# Mutating an antibody against an actinomycete hydrolase

The target is an alpha/beta hydrolase family protein from Actinomycetes, possibly one domain of it, and the binder is an antibody Fv.

Target sequence: MAQAVEDLESIRVTLGIDEWIVLGHSWGCDLAVRYALDHPTSVSRVIGIAGHGLHKDRTWSQQYQELKGTEPELAIPWEQAVWRALQDSFLEWIHEPQLFRNLADSPVPMKIIAAGNDIRPSWPLQQLAALVPAGTFEVVPDVPHDFWSVDCTNDRSRLVGRVWVRDDLRRGRWGVSFVR

Starting design: VH: QVQLQQSDAELVKPGASVKISCKASGYTFTDYYTHWAKQKPEQGLEWIGYIYPATGKTKYNEKFKGKATLTADKSSSTAYMQLNSLTSEDSAVYFCKRSTITHWGQGTTLTVSS VL: DIQMTQSPASLSVSVGETVTITCRASENIILKLAWYQQKQGKSPQLLVYAASVLDDGVPSRFSGSGSGTQYSLKINSLQSEDFGSYYCQHYFSYPLTFGGGTRLEIK

The two are predicted to dock like this:
């Protein structure tokens, strides 16, 4: 995770961008939040969709294991070793003792969005939004966690799919998307 | 170690102006909002406004528009609050603070006396 | 503007007692509430943010709770260093506003 943050910042500097809006999905939401904490003057706002929340108690992981067979299958191939590395780096980050204070000190606006049909509970995302002074929380109804990789005919899925699908997931395996 | 060092107490006459300083150390001054608050004995705390030193953007409580002016000097990591047209109602302790909820300066007592 | 109604305005209590201070917001502030302790002649110090998260170094005898418009700070087994003034503050929207304060005194 830390290297991905510095890669993003290096890209911003190389492109000559003063500040940008960072949109992230799943682990990419968690990355976008961390990027805003580490480089607050580089980020005009975060739009985080279907992240994991930053609470140290992960009891929802048990609920996820019980329900994961009910989720739609991904249309995009992924590697388990990459997924495990992403999870391990995230779990290490959320145990940093100053994380919640850093969130409470953040000047960055963060729009935190939960997917309404996500089998993961939304309360950790609601807490994340409450920790950030300029944080807001909302739920998009009837949308699964991996809405960008599932062909959905539901009108509500159309809203979320159009926002991030239009500009690809260049790091789709990682669930990270960036919008300027 | 995060520190916000405010200027010394001021004794001024009605109608004067005063400029209170808040020097930041132990953190990147431009990464955080600097807020200001007023505390009168027995009247509690009031939020005055903020400045974001990275951009110079300000926001004021309507009650303090025209009374307070917030500025920041990035090169010295110092925020300033100017109070104009002072009256006895402006006698209070004034605090700067980092962000909306964390780290307070030690306070600057302002006494407006005829 | 969101008004914060804090109660009680003062309490006279003994060491070892349990105290609850309440704050009511005029609107739903969605957990965006902080609690401060202020000793006489000192700056306010953060105790709780996001309604229930203790700041680092705050003793576990302090706890925050609540949601919507109703929030509480609880101090279990009061210690002599806990006497002083307590303030709530919302940070849901601008202007930021504070409760009227609670002065906690030794009986």
């Amino acid at each position: 995770m830390a290297q991905a943050v510095e890669d993003l910042e290096s890209i911003r500097v190389t492109l000559g961008i003063d500040e940008w809006i960072v949109l992230g999905h799943s682990w990419g939401c968690d990355l976008a939040v961390r990027y805003a904490l580490d480089h607050p003057t580089s980020v005009s706002r975060v739009i985080g969709i279907a992240g994991h929340g930053l609470h140290k108690d992960r009891t929802w992981s048990q609920q996820y294991q019980e329900l994961k067979g009910t989720e739609p299958e991904l249309a995009i191939p992924w590697e388990q070793a990459v997924w495990r590395a992403l999870q391990d780096s995230f779990l290490e980050w959320i145990h940093e003792p100053q994380l919640f204070r850093n969130l409470a000190d953040s000047p960055v606006p963060m729009k935190i969005i939960a997917a309404g049909n996500d089998i993961r509970p939304s309360w950790p995302l609601q807490q994340l939004a409450a920790l950030v002074p300029a944080g807001t929380f909302e739920v998009v109804p009837d949308v699964p966690h991996d809405f960008w990789s599932v062909d959905c005919t539901n009108d509500r899925s159309r809203l979320v799919g159009r926002v991030w699908v239009r500009d690809d997931l260049r790091r789709g395996r990682w669930g990270v998307s960036f919008v300027r | 170690q995060v520190q916000l060092q405010q200027s010394d107490a001021e004794l001024v006459k009605p109608g004067a102006s005063v400029k209170i300083s808040c020097k930041a150390s132990g953190y990147t001054f431009t990464d955080y909002y600097t807020h200001w608050a007023k505390q009168k004995p027995e009247q509690g705390l009031e939020w005055i406004g903020y400045i974001y030193p990275a951009t110079g953007k300000t926001k004021y409580n309507e009650k303090f528009k025209g009374k307070a002016t917030l500025t920041a000097d990035k090169s010295s990591s110092t925020a300033y609050m100017q109070l104009n047209s002072l009256t006895s109602e402006d006698s209070a302790v004034y605090f700067c603070k980092r962000s909306t909820i964390t780290h307070w300066g030690q306070g600057t007592t302002l006494t407006v006396s005829s | 503007d969101i008004q914060m109604t804090q109660s009680p305005a003062s309490l006279s209590v003994s060491v070892g007692e349990t105290v609850t201070i309440t704050c009511r917001a005029s609107e739903n502030i969605i957990l965006k509430l902080a609690w401060y302790q202020q000793k006489q002649g000192k700056s306010p110090q953060l105790l709780v943010y996001a309604a229930s998260v203790l700041d680092d170094g705050v003793p576990s005898r302090f706890s925050g709770s609540g949601s919507g418009t109703q929030y509480s700070l609880k101090i279990n087994s009061l210690q002599s260093e806990d006497f002083g003034s307590y303030y709530c503050q919302h940070y849901f929207s601008y202007p930021l506003t504070f409760g009227g304060g609670t002065r906690l005194e030794i009986k």

Numbering runs sequentially along each chain. Residues marked heavy or light belong to the antibody, and all others to the target.

The starting design sits across two target helices. Heavy CDR-H3 gathers around Ala104 and Asp105 on one, while the light chain reaches Phe100 on that helix and Ala130 and Leu131 on the other. Heavy CDR-H1 and CDR-H2 cover Pro40 and Pro107.

All structures and effects on binding here are computed, not measured, and reflect how a structure prediction model judges the interface.

## Light aspartate 55 to glycine

Light Asp55, in CDR-L2, only grazes Arg101. Changing it to glycine is predicted to be very harmful, and the model can no longer place the antibody reliably. Even without close contact, the negative charge may matter beside an arginine, and glycine may also loosen the loop.

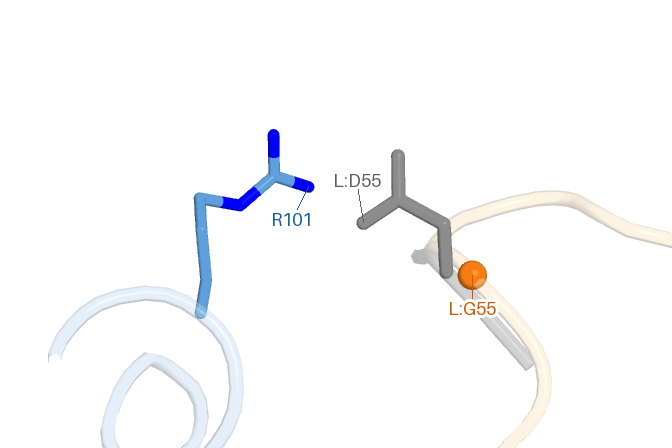
Light aspartate 55 to glycine near Arg101, with the old side chain in gray, the new residue in orange and the target in blue. Dashes in these pictures mark polar contacts in a single prediction; the text goes by what most predictions agree on, which may be fewer bonds.

## Heavy tyrosine 32 to alanine, threonine 100 to alanine and isoleucine 101 to arginine

Heavy Tyr32 rests against Asp105, heavy Thr100 brushes Ala104 and Pro133, and heavy Ile101 leans on Ala104. The modelled interface deteriorates sharply, leaving no dependable pose. Lost packing or a bulky charge beside nonpolar Ala104 could be responsible, but this mutant cannot separate them.

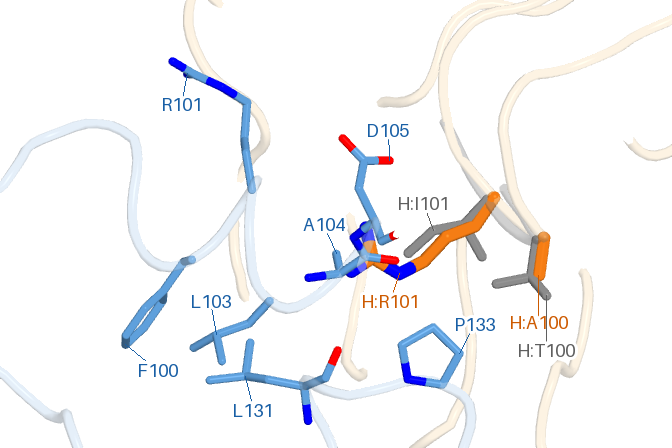
Heavy isoleucine 101 to arginine and threonine 100 to alanine, overlaid on the earlier pose near Ala104, Asp105 and Pro133.

## Heavy aspartate 31 to leucine

Heavy Asp31, in CDR-H1, lies against Pro40. Leucine is expected to hurt badly, and the docking becomes uncertain. The contact alone does not explain this, though the position may need a polar side chain.

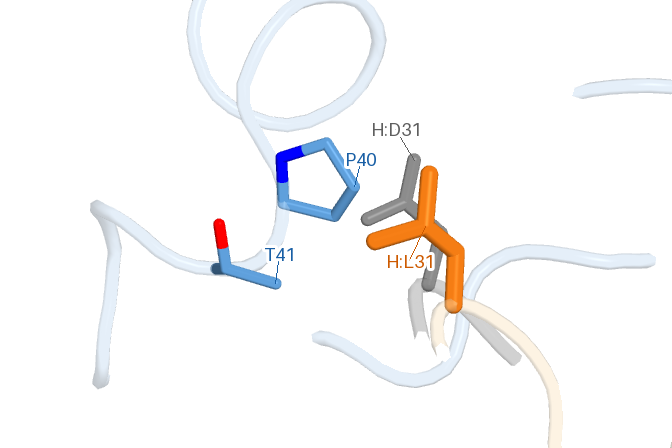
Heavy aspartate 31 to leucine beside Pro40 and Thr41.

## Heavy tyrosine 32 to lysine, light lysine 32 to isoleucine and light tyrosine 49 to leucine

Heavy Tyr32 contacts Asp105, and light Lys32 hydrogen bonds to the backbone of Ala129, Val132, Pro133 and Gly135. Light Tyr49, a framework residue, covers Phe100, Ala104 and Leu131 and bonds to the Arg101 backbone.

Together the mutations are predicted to impair binding severely, with no trustworthy pose. Two aromatic rings and several hydrogen bonding partners go at once, so no single loss can be blamed.

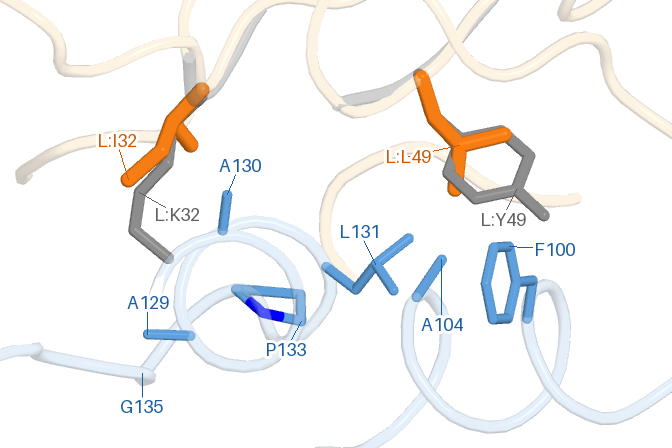
Light lysine 32 to isoleucine and tyrosine 49 to leucine, overlaid on the earlier pose near Phe100, Ala130 and Leu131.

## Heavy histidine 103 to asparagine, light isoleucine 30 to leucine and light leucine 31 to arginine

Heavy His103 skims Asp105, light Ile30 skims Gln126 and Ala130, and light Leu31 sits on Ala130. This mutant is predicted to be very harmful and finds no settled position. Arginine may be a poor cover for a small nonpolar alanine, although it is not tested alone.

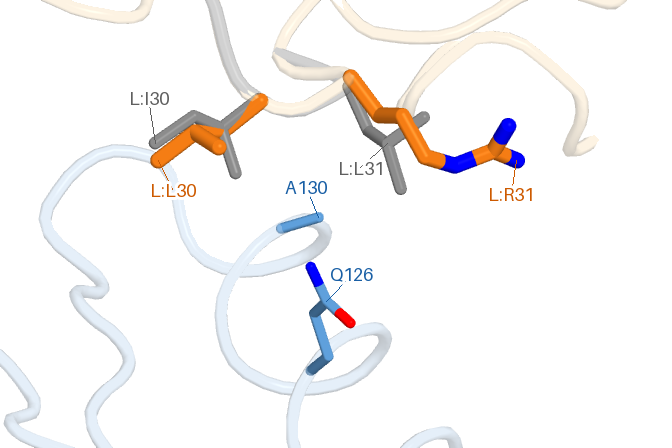
Light leucine 31 to arginine and isoleucine 30 to leucine, overlaid on the earlier pose by Gln126 and Ala130.

## Light lysine 32 to leucine

Light Lys32, in CDR-L1, lies against Ala130 and makes its backbone hydrogen bonds where that helix ends. With leucine, the modelled interface deteriorates so far that the pose is unreliable. Helix ends expose carbonyl oxygens that suit a lysine's positive tip. Neither leucine nor the earlier isoleucine can bond to them, which probably matters in both mutants.

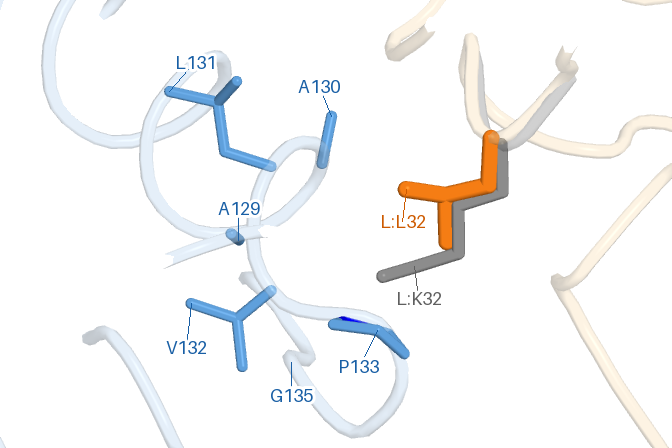
Light lysine 32 to leucine, overlaid on the earlier pose among Ala129, Val132, Pro133 and Gly135.

## Heavy tyrosine 32 to leucine, tyrosine 33 to valine and tyrosine 52 to glycine

Heavy Tyr32 meets Asp105, while heavy Tyr33 and heavy Tyr52 both press on Pro107. Replacing all three is expected to hurt greatly, and no convincing complex emerges. The smaller residues may leave too little surface against the target.

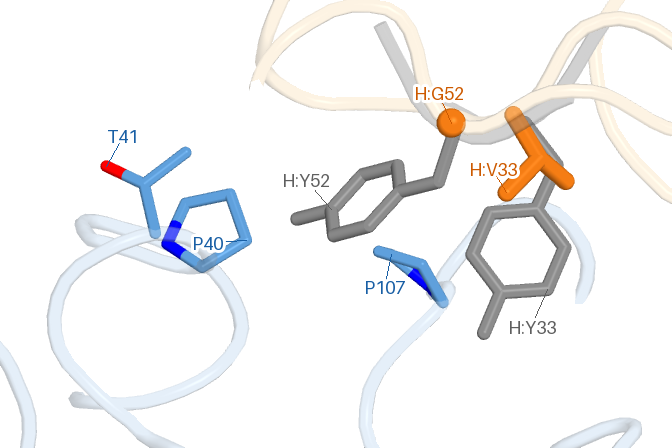
Heavy tyrosine 33 to valine and tyrosine 52 to glycine, overlaid on the earlier pose near Pro40, Thr41 and Pro107.

## Heavy threonine 102 to asparagine

Heavy Thr102, in CDR-H3, nestles against Asp105 and hydrogen bonds to it. Asparagine is predicted to impair binding severely, leaving the placement in doubt. It can also donate hydrogen bonds, but its longer, flat amide probably cannot reproduce the geometry of threonine's hydroxyl.

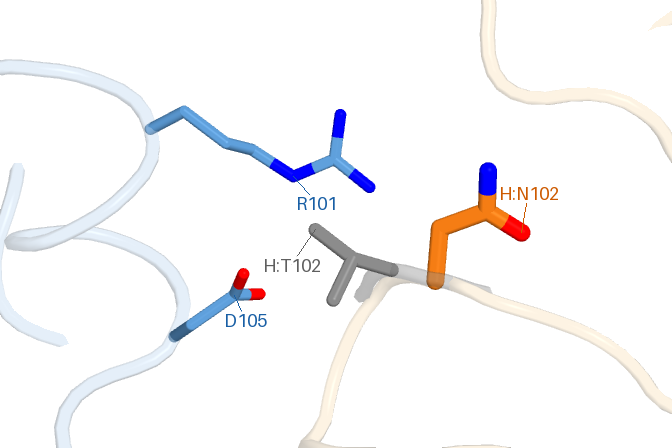
Heavy threonine 102 to asparagine beside Arg101 and Asp105.

## Heavy tyrosine 33 to leucine

Heavy Tyr33, in CDR-H1, rests on Pro107 in a target loop. Leucine is predicted to be helpful, and this mutant becomes the running best. The new side chain still meets Pro107, so a smaller nonpolar group may simply fit that ring more comfortably.

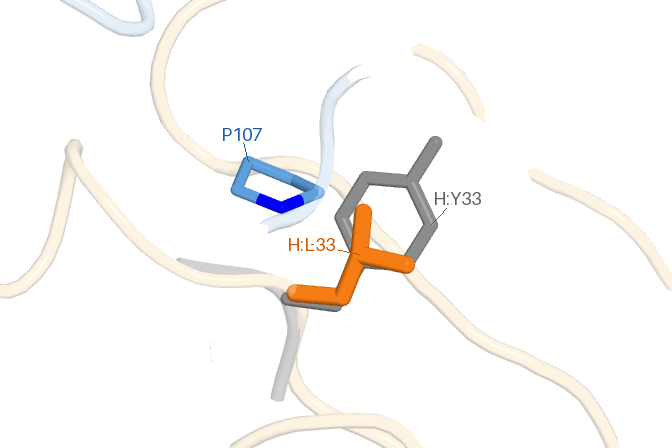
Heavy tyrosine 33 to leucine against Pro107.

## Heavy histidine 103 to glutamine, light valine 53 to lysine and light aspartate 55 to alanine

In the running best, heavy His103 hydrogen bonds to Arg101, light Asp55 forms a salt bridge with it, and light Val53 touches Phe100. The modelled interface deteriorates drastically and loses its defined pose. Removing an acid and adding a lysine plausibly makes this region too positive for Arg101, consistent with the glycine result at light 55.

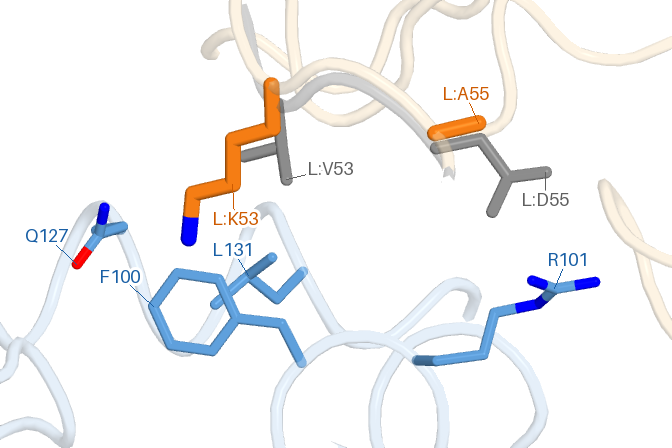
Light valine 53 to lysine and aspartate 55 to alanine, overlaid on the earlier pose near Phe100 and Arg101.

## Heavy isoleucine 101 to threonine

Heavy Ile101 leans on Ala104. Threonine is predicted to be harmless, without displacing the running best. It hardly reaches Ala104, but heavy Arg98 is no longer close to the like-charged Arg101. Less packing and less repulsion may cancel out.

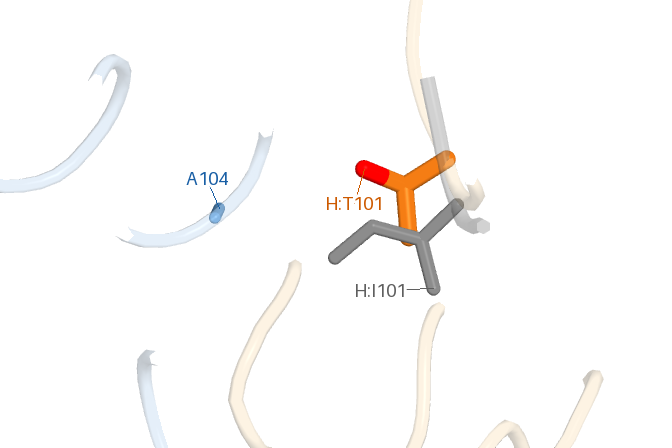
Heavy isoleucine 101 to threonine beside Ala104.

## Heavy leucine 33 to methionine, heavy threonine 100 to serine and light isoleucine 30 to leucine

Heavy Leu33 contacts Pro107, heavy Thr100 now rests on Pro133, and light Ile30 grazes Ala130. The modelled interface is about as good as before, so the running best stays. Methionine keeps the Pro107 contact, serine only brushes Pro133, and leucine still grazes Ala130. These conservative swaps seem tolerable as a set.

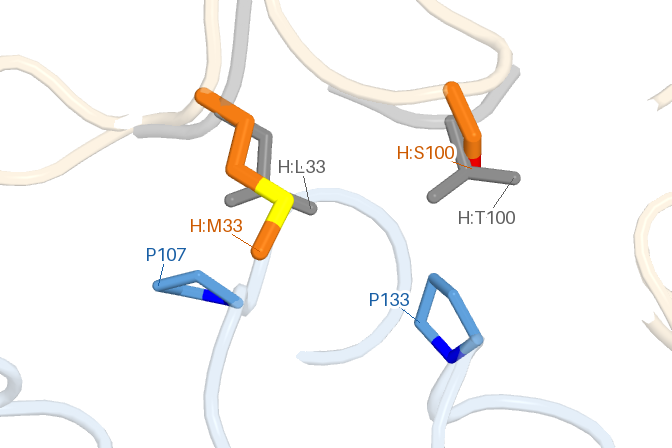
Heavy leucine 33 to methionine and threonine 100 to serine, with Pro107 and Pro133.

## Heavy threonine 30 to isoleucine

Heavy Thr30 makes glancing contact with Thr41. Isoleucine is expected neither to help nor to hurt, and is not kept. It sits more fully against Thr41, which suggests that extra contact here is worth little.

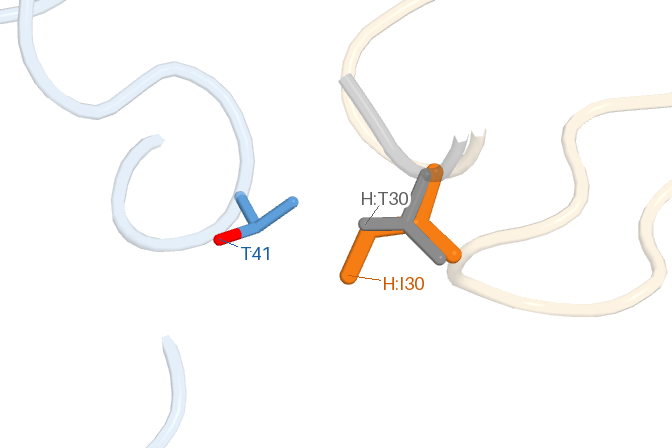
Heavy threonine 30 to isoleucine next to Thr41.

## Heavy aspartate 31 to glutamine

Heavy Asp31 still lies against Pro40. Glutamine is predicted to be harmless, and the running best is unchanged. The Pro40 contact survives. Alongside the leucine result in the starting design, this suggests that polarity matters here more than charge.

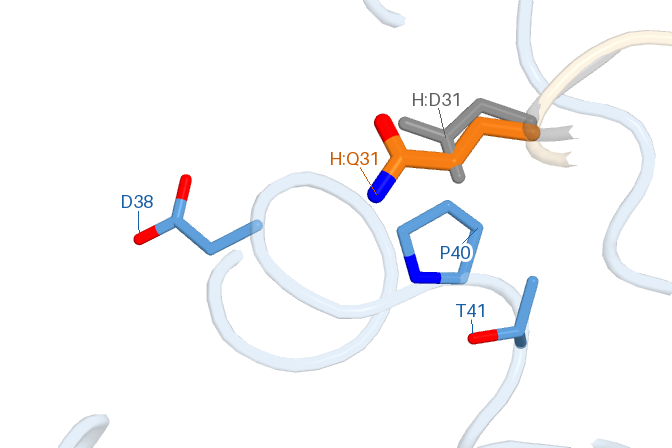
Heavy aspartate 31 to glutamine near Asp38, Pro40 and Thr41.

## Heavy threonine 102 to asparagine, light aspartate 55 to glutamate and light tyrosine 91 to glutamine

Heavy Thr102 touches Arg101 and bonds to Asp105, light Asp55 pairs with Arg101, and light Tyr91 covers Pro133. The combination is expected to hurt badly and yields no credible pose. The asparagine was damaging alone in the starting design and may suffice here, so little can be concluded about the other two mutations.

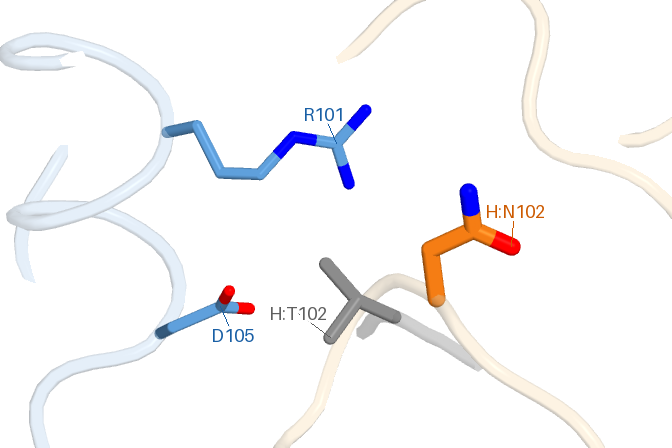
Heavy threonine 102 to asparagine, with Arg101 and Asp105.

## Heavy aspartate 31 to asparagine, light serine 52 to asparagine and light phenylalanine 92 to glycine

Heavy Asp31 contacts Pro40, while light Ser52 in CDR-L2 and light Phe92 in CDR-L3 have no lasting contact with the target. The modelled interface improves, and all three mutations enter the running best.

Heavy Asn31 stays on Pro40, and both new light residues remain without a steady partner. Asparagine fits the apparent polar preference at heavy 31, but the contacts do not explain the gain or show which mutation supplies it.

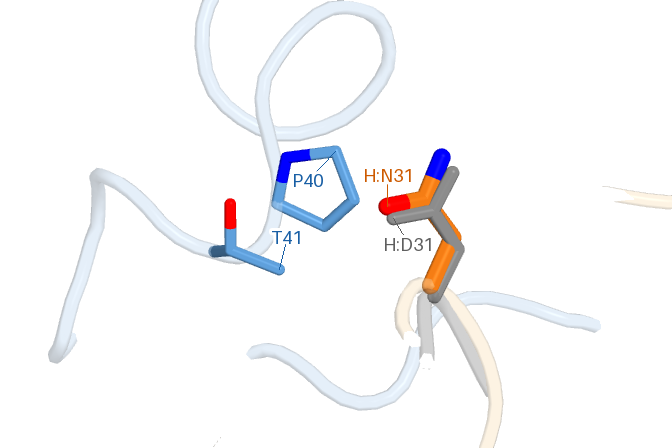
Heavy aspartate 31 to asparagine beside Pro40 and Thr41.

## Heavy serine 99 to glycine

Heavy Ser99, in CDR-H3, sits against Asp105 and hydrogen bonds to it. Glycine is predicted to improve binding, making this the running best.

Glycine scarcely touches Asp105, but heavy Tyr32 now meets and hydrogen bonds to Asn102, and heavy Arg98 gains a bond to the Arg101 backbone. Light Tyr49 loses its bond to that backbone, and heavy Ala54 leaves Thr41. Glycine's small size and flexibility may let its neighbors settle better on the helix.

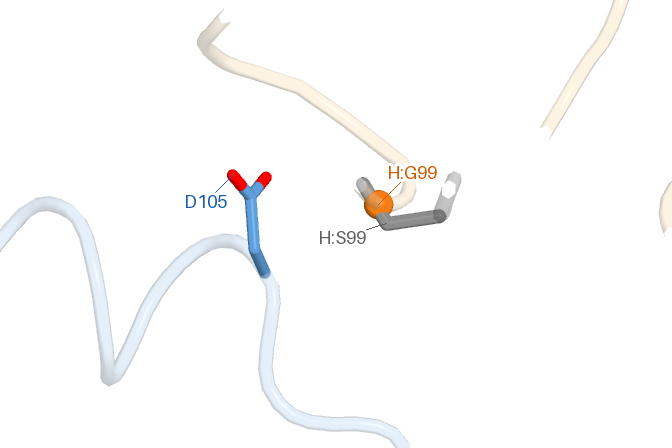
Heavy serine 99 to glycine beside Asp105.

## The final design

The best design overall carries heavy Asn31, Leu33 and Gly99 with light Asn52 and Gly92. Its interface is confidently modelled and predicted to be far better than the starting one.

Final design: VH: QVQLQQSDAELVKPGASVKISCKASGYTFTNYLTHWAKQKPEQGLEWIGYIYPATGKTKYNEKFKGKATLTADKSSSTAYMQLNSLTSEDSAVYFCKRGTITHWGQGTTLTVSS VL: DIQMTQSPASLSVSVGETVTITCRASENIILKLAWYQQKQGKSPQLLVYAANVLDDGVPSRFSGSGSGTQYSLKINSLQSEDFGSYYCQHYGSYPLTFGGGTRLEIK

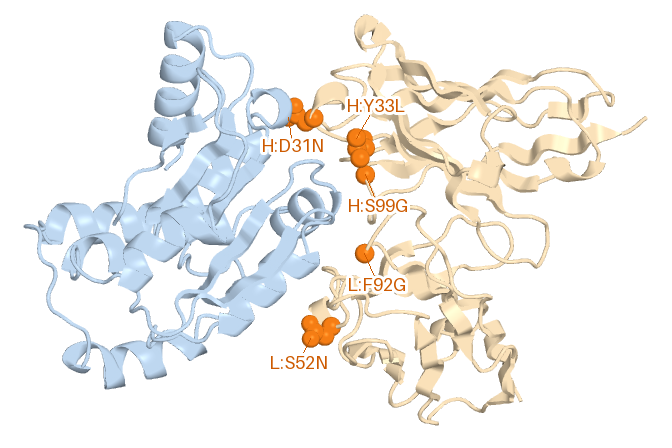
The final complex, with the target in pale blue, the antibody in pale orange and side chains that differ from the start as orange spheres.

## What this target wants

The predictions favor precise polar partners along the helix from Arg101 to Asp105. Heavy Arg98 and light Asp55 supply complementary charges, heavy Thr102 offers a short hydroxyl to Asp105, and heavy Tyr32 reaches Asn102, apparently helped by glycine at heavy 99. At the end of the other helix, they favor lysine at light 32 for the exposed backbone.

Around these anchors, the models favor a medium nonpolar side chain at heavy 33 for Pro107 and a polar one at heavy 31 for Pro40. They retain light Tyr49 over Phe100 and Leu131, light Leu31 on Ala130, light Tyr91 on Pro133 and heavy Tyr52 on Pro107, though these are only ever changed in groups. Heavy 30 and 101 allow some variation.

The predictions argue against leucine at light 32 or heavy 31, asparagine at heavy 102, and removing the acid at light 55.